Shaping a helical minibinder against a LuxR family regulator

How do you cover a greasy patch that has charged side chains all around it? That was the problem posed by this site on a two component transcriptional regulator of the LuxR family, where leucines, valines and a glycine lay among arginines and acidic residues. All structures and binding effects described here were predicted by computation rather than measured in a laboratory.

Target sequence: MEHETHAHTAQAAPPHAAATRGAPAVRVVIAEDSVLLREGLTRLLTDRGHHVVAGVGDADALLETIGDLAAQDDLPDVVVADVRMPPTHTDEGVRAAVRLRREHPGLGVLVLSQYVEERYATELLAGNSRGVGYLLKDRVAEVREFVDAVVRVAGGGTALDPEVVAQLLGRSRKQDVLAGLTPREREVLGLMAEGRTNSAIARQLVVSDGAVEKHVSNIFLKLGLSPSDGDHRRVLAVLTYLES

Starting minibinder, 67 residues: NFEELSKKEKLKVLEKRLMEFMKALDEIEDLLEEAGVSDEDIEKVSDIFALILALFFKAEEKIEREN

Here is the predicted structure of the unmutated complex.
Amino acid sequence: MEHETHAHTAQAAPPHAAATRGAPAVRVVIAEDSVLLREGLTRLLTDRGHHVVAGVGDADALLETIGDLAAQDDLPDVVVADVRMPPTHTDEGVRAAVRLRREHPGLGVLVLSQYVEERYATELLAGNSRGVGYLLKDRVAEVREFVDAVVRVAGGGTALDPEVVAQLLGRSRKQDVLAGLTPREREVLGLMAEGRTNSAIARQLVVSDGAVEKHVSNIFLKLGLSPSDGDHRRVLAVLTYLES
Amino acid sequence: NFEELSKKEKLKVLEKRLMEFMKALDEIEDLLEEAGVSDEDIEKVSDIFALILALFFKAEEKIEREN
Repeated sequence: MEHETHAHTAQAAPPHAAATRGAPAVRVVIAEDSVLLREGLTRLLTDRGHHVVAGVGDADALLETIGDLAAQDDLPDVVVADVRMPPTHTDEGVRAAVRLRREHPGLGVLVLSQYVEERYATELLAGNSRGVGYLLKDRVAEVREFVDAVVRVAGGGTALDPEVVAQLLGRSRKQDVLAGLTPREREVLGLMAEGRTNSAIARQLVVSDGAVEKHVSNIFLKLGLSPSDGDHRRVLAVLTYLES
Repeated sequence: NFEELSKKEKLKVLEKRLMEFMKALDEIEDLLEEAGVSDEDIEKVSDIFALILALFFKAEEKIEREN
């Protein structure tokens, strides 16, 4: 039996020597104010051969760190950022992420959130979905899936939590339904949602009761609400409006 | 003592204990590596800690939403 001639491993640059799974090592910056989560994420990524080049606790430090790395021509491949960070714990991470994507189009950004904030997902995906991710923090328990998402976003892909996708699809359907209403019909539906009777609506809009009844009937038709005796169409229409 | 703390106070104590536990896991993994335990088996320890970490933050989220 002939000798097996194996190609020798190619070179290994010192910064990449730890990559053991065949994929190139990813350089990561973590922005997370919880020390436990920041250190835990660092450990999970490092154990899988990736490099956490910086960890910061707030959005201003994130922007400064990325700016410094950019000035050194040493940007990370991806930023992993919490939505809520000091000083207000509202949306500092999302605002930083949007800014970083604009200033550094090749930089991946993966946002972690405790729960779905549909408006933030919409804002992050505006214009270009490449190199962006939005995951719930629960996904960290699925370590392989979490690390795969980091690698995918670092490579210019997209990683969306299934719950985020479900919310976006649900919102799109509701907006489509209301888009078919005329301005007058939307005005009438808004007054219905305030609890006004058809007569009160007619008086406010200075039209006949019959004109309001026509608008209400058209609203039901356009929202797909049948005249079934078992359904309360007015309540369903108001719920559709309030959920938009 | 621990049992007498509020849920929110328990989270603060457990966060500190989990930081200490993570440091101990680093030492344990170093010893396992020196003993010749495969990287694949050592990764299982990391996966278990990741689950504990995720469950801790899920509990934290639920407690904080209660106000």

The binder met the site with two helices. Each candidate was made from the best design so far and compared with it, and its changes were carried forward only where stated.

The first candidate, E43Q with D47Y in helix 2, came out behind in the prediction. Binder Glu43 had only grazed target Asp47 and Arg48, while the binder's own Asp47 had formed a salt bridge with that arginine. Losing the charge pair may have mattered, but the variant could not be placed reliably on the target.

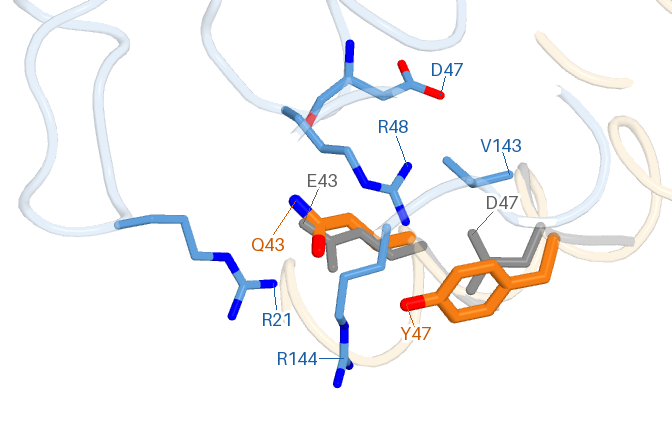
E43Q and D47Y laid onto the earlier pose near target Asp47 and Arg48, with old side chains gray, new ones orange and target residues blue. These views use one predicted model apiece and draw its polar contacts as dashes; a bond that most other predictions lack is treated as absent in the text.

M19F with F49W was predicted to impair binding. In helix 1, Met19 had rested against target Val35, Leu36 and Glu39, while Phe49 in helix 2 had hardly reached target Arg43. The bulkier rings may have fitted poorly, although no dependable pose emerged to show it.

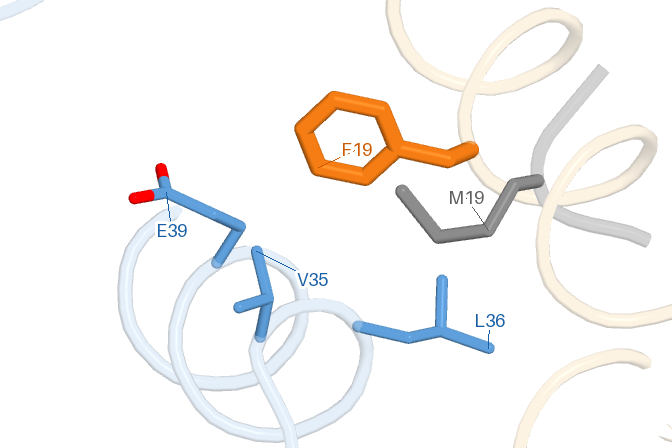
M19F beside target Val35, Leu36 and Glu39.

D26H, alone in helix 1, underperformed in silico. Binder Asp26 had made a salt bridge with target Arg43, and a mostly neutral histidine would be a poor substitute for that negative charge. This was the likely cost, though the new geometry remained uncertain.

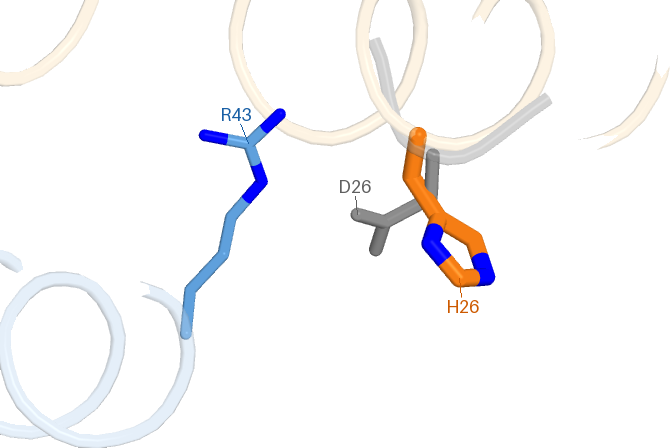
D26H laid onto the earlier pose beside target Arg43.

M22K with L53N came out far behind in the prediction. Binder Met22 had lain against target Glu39 and Arg43, and binder Leu53 had covered target Leu36 and Gly40. No trustworthy pose resulted, but a lysine near an arginine and a polar amide on a nonpolar surface were both plausible liabilities.

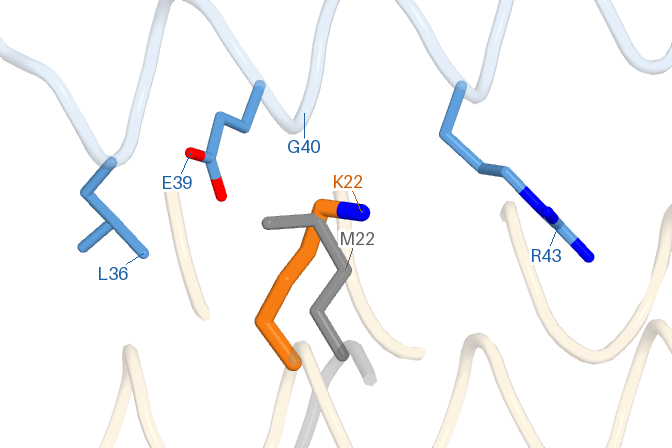
M22K among target Leu36, Glu39, Gly40 and Arg43.

Combining L25S with A50N was predicted to be damaging. Binder Leu25 had leaned on target Arg43, and binder Ala50 on target Leu44. Both changes put polar groups where hydrocarbon had made contact, and without a settled pose neither could be singled out.

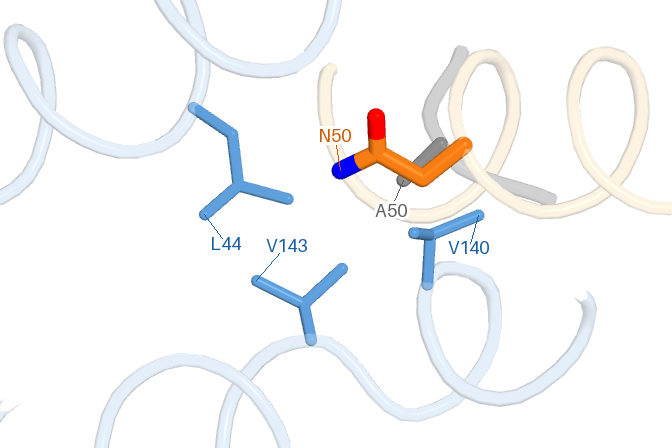
A50N near target Leu44, Val140 and Val143.

S46I with D47E, both in helix 2, was predicted to improve binding. Binder Ser46 had hydrogen bonded to target Asp47, whereas Ile46 packed against that residue and target Arg43. The binder's new Glu47 gave up the salt bridge to target Arg48 and only skimmed the surface. Elsewhere, binder Glu61 gained target Tyr115 and binder Met22 lost its packing against target Arg43. Charged side chains have carbon stems too, and covering them may have outweighed the lost polar bonds. Both changes were kept.

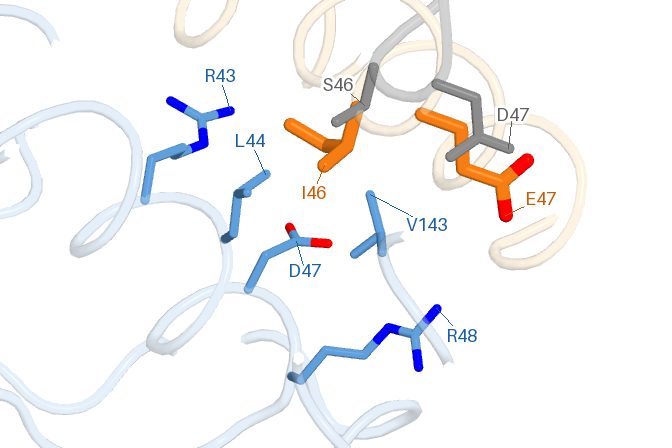
S46I and D47E with target Arg43, Leu44, Asp47 and Arg48.

The candidate carrying L25F and L53A underperformed badly in silico. Binder Leu25 had by then only brushed target Arg43, but binder Leu53 had covered target Leu36, Leu37 and Gly40. The variant had no reliable placement. Removing that central packing seemed the likelier cause, consistent with the earlier asparagine result, though crowding by Phe25 remained possible.

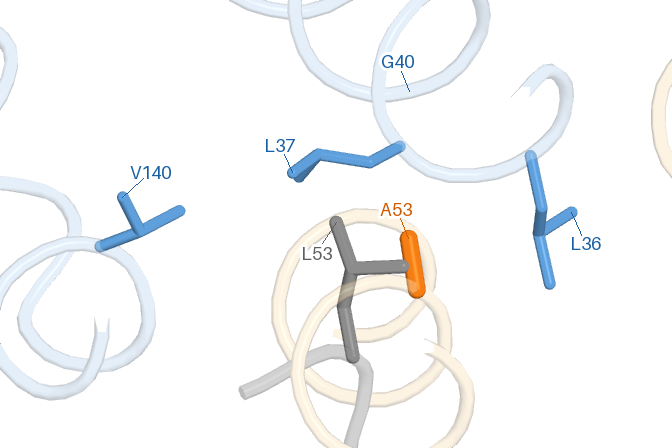
L53A facing target Leu36, Leu37 and Gly40.

A50H with L53I, both in helix 2, came out ahead in the prediction. Where Ala50 had touched target Leu44, His50 also reached target Val143 and Asp47, hydrogen bonding to the latter. Ile53 kept target Gly40 but exchanged Leu36 and Leu37 for Arg43 and Leu44. The binder shifted, bringing its Leu14 onto target Leu36 in place of its Glu15 and Met19, and breaking the salt bridge from its Lys58 to target Asp138. The benefit may have come from this reseating as a whole, and both changes were carried forward.

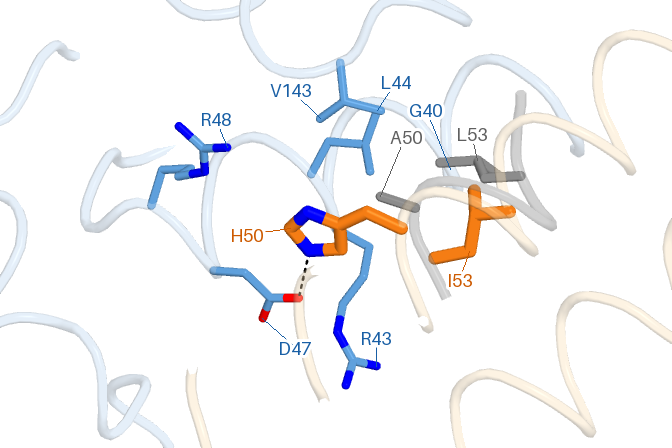
A50H and L53I, with the old binder laid onto the new pose, near target Gly40, Arg43, Leu44 and Asp47.

L18F, alone in helix 1, was predicted to improve binding greatly. Leu18 had contacted target Leu36, and Phe18 kept that contact while extending to target Gly40. Glycine has no side chain and leaves a hollow on a helix, which the broad ring probably filled. Binder Glu47 also gained a salt bridge to target Arg48, and binder Glu61 a hydrogen bond to target Gln114, while binder Met22 lost contacts. This became the best design so far.

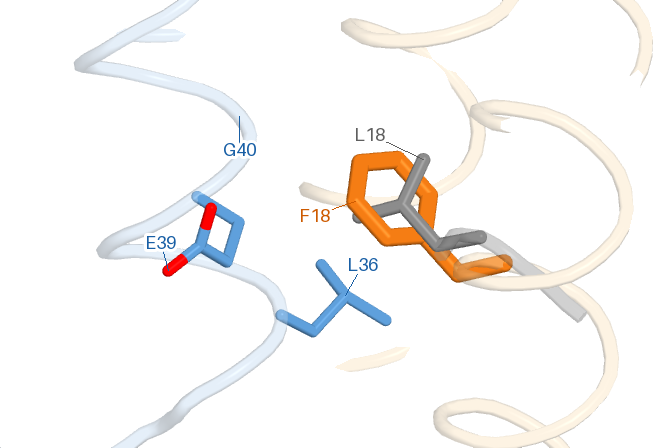
L18F beside target Leu36, Glu39 and Gly40.

L25A with E61L outperformed that design in silico. Ala25 retained little of the leucine's contact with target Arg43. Near the end of helix 2, Glu61 had hydrogen bonded to target Gln114 but sat close to the like charge of target Asp138. Leu61 instead packed against both and against target Lys137, while binder Arg65 gained contact with Gln114. Trading repulsion for packing was a reasonable explanation, although neither change was tested alone. Both were kept.

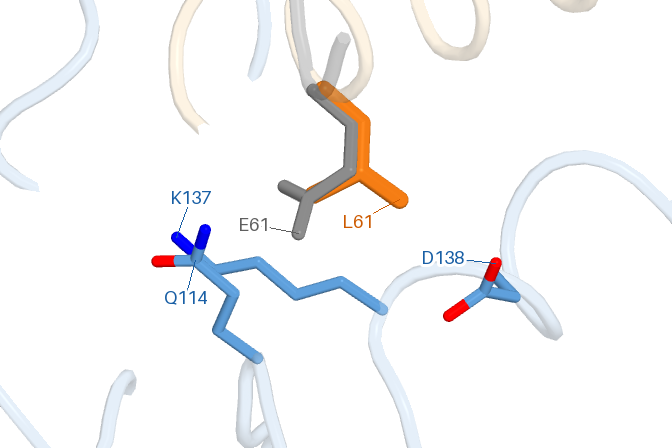
E61L with target Gln114, Lys137 and Asp138.

F18A with F56Q was predicted to be severely damaging. Both new residues still touched target Leu36, as the rings had, but Ala18 could not reach target Gly40. Binder Ile53 also lost that glycine, and binder Met22 moving onto it apparently did not compensate. Removing a ring from each helix probably left the nonpolar patch poorly covered.

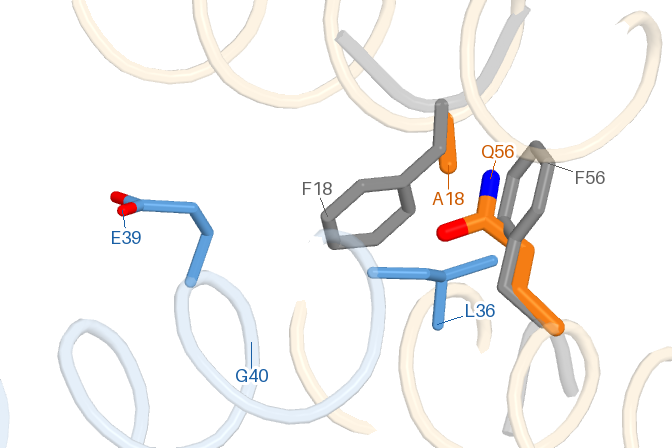
F18A and F56Q near target Leu36, Glu39 and Gly40.

F18M with E29D, both in helix 1, fell far behind in the prediction. Met18 held target Leu36 but missed Gly40, while Asp29 preserved the glutamate's salt bridge to target Arg43. The pose moved, and binder Leu61 left target Gln114. A flexible chain may have been unable to replace the ring, though the shorter acid could also have pulled the binder out of position.

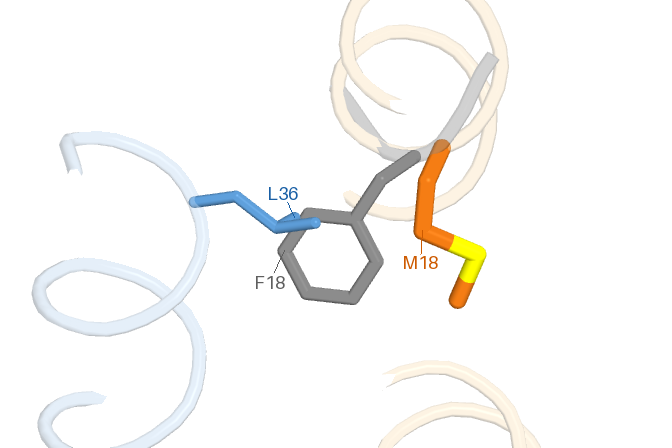
F18M beside target Leu36, with the old binder laid onto the new pose.

E15Q with F49Y was predicted to be tolerated, leaving binding about level. Gln15 in helix 1 lay against target Val35 as the glutamate had, and Tyr49, like the phenylalanine, scarcely met target Arg43. These conservative changes at the rim apparently altered little, and they were not kept.

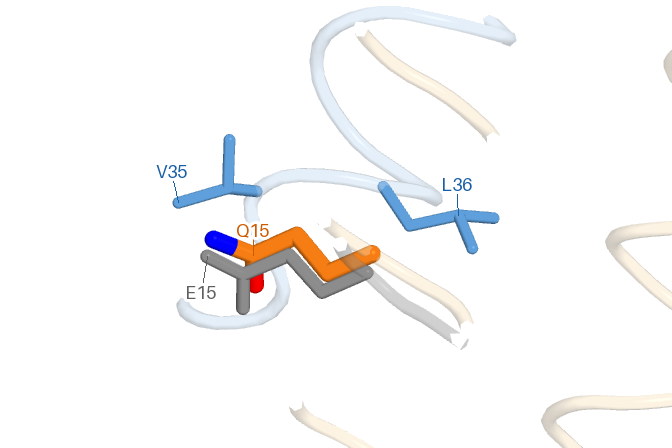
E15Q near target Val35 and Leu36.

Pairing E15R with I53L was predicted to impair binding. Binder Arg15 added target Leu36 to the existing Val35 contact, whereas binder Leu53 kept target Arg43 and Leu44 but lost Gly40. Isoleucine branches closer to the backbone and may have suited this pose better, although the arginine could have shared the blame.

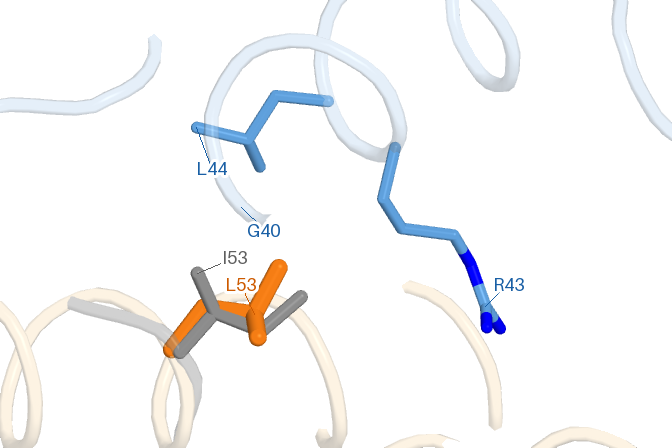
I53L facing target Gly40, Arg43 and Leu44.

E15L with D39P underperformed by a wide margin in silico. Binder position 15 moved from target Val35 to Leu36, and as the pose shifted, binder Phe18 lost target Gly40 and binder Met19 lost target Glu39. Binder position 39 had no consistent target contact before or after. Proline lacks a backbone amide hydrogen, however, and may have acted indirectly by disturbing helix 2.

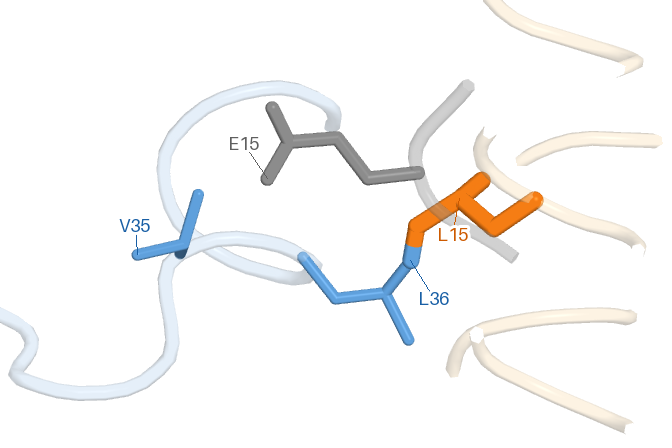
E15L beside target Val35 and Leu36.

M19K with F57I came out behind in the prediction. Binder Met19 had packed against target Glu39, which Lys19 only grazed. Phe57 in helix 2 had spanned target Leu36, Leu37, Gly40, Leu41, Leu44 and Val140, but Ile57 reached only Leu37. Binder Leu61 also lost target Gln114. The shrunken hydrophobic footprint was the most evident candidate for a cause.

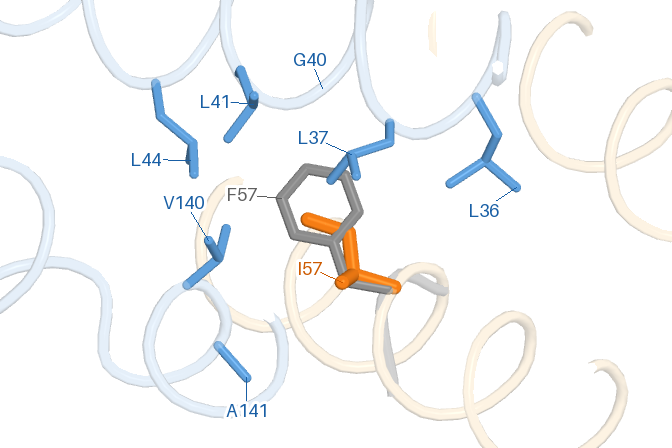
F57I among target Leu36, Leu37, Gly40, Leu41, Leu44 and Val140.

H50Y with E60Q, both in helix 2, was predicted to be damaging. Tyr50 kept the histidine's contacts with target Leu44 and Asp47, hydrogen bond included, and Gln60 kept the glutamate's hydrogen bond to target Ser34 and contact with Leu36. Those contacts did not explain the result. Nearby, binder Ile46 lost target Asp47 and binder Ile53 lost target Gly40 and Arg43, perhaps because the larger ring held its neighbors away.

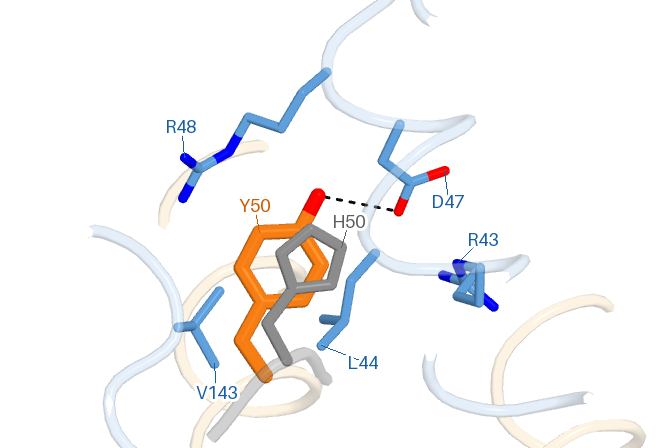
H50Y near target Arg43, Leu44 and Asp47.

The best design overall carried L18F, L25A, S46I, D47E, A50H, L53I and E61L. It came out far ahead of the start in the prediction, with a confidently modelled interface.

Final sequence: NFEELSKKEKLKVLEKRFMEFMKAADEIEDLLEEAGVSDEDIEKVIEIFHLIIALFFKAELKIEREN

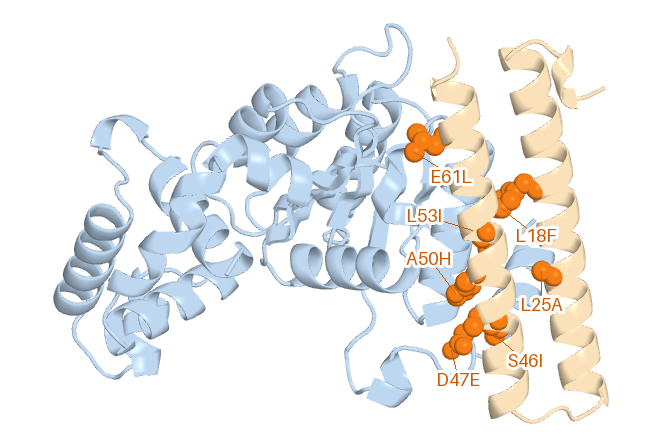
The whole final complex, with the target pale blue, the binder pale orange and side chains that differ from the start as orange spheres.

For this target, the predictions favored an aromatic center, with binder Phe18 over target Leu36 and Gly40, Phe57 across the wider leucine patch and Phe56 alongside. Phe18 had the clearest support because it was introduced alone. Beside the rings, they favored branched hydrocarbon: binder Ile53 against target Gly40 and Leu44, Ile46 against target Asp47, and Leu61 rather than an acid near target Asp138. Polar groups suited places with a partner, with binder Asp26 and Glu29 facing target Arg43, His50 facing target Asp47 and Glu60 facing target Ser34.

The predictions disfavored replacing the acid at binder position 26 with histidine. On the less certain evidence of paired changes, they also argued against giving up the central rings, putting a small or polar residue at 53, using asparagine or tyrosine at 50, and introducing proline into helix 2.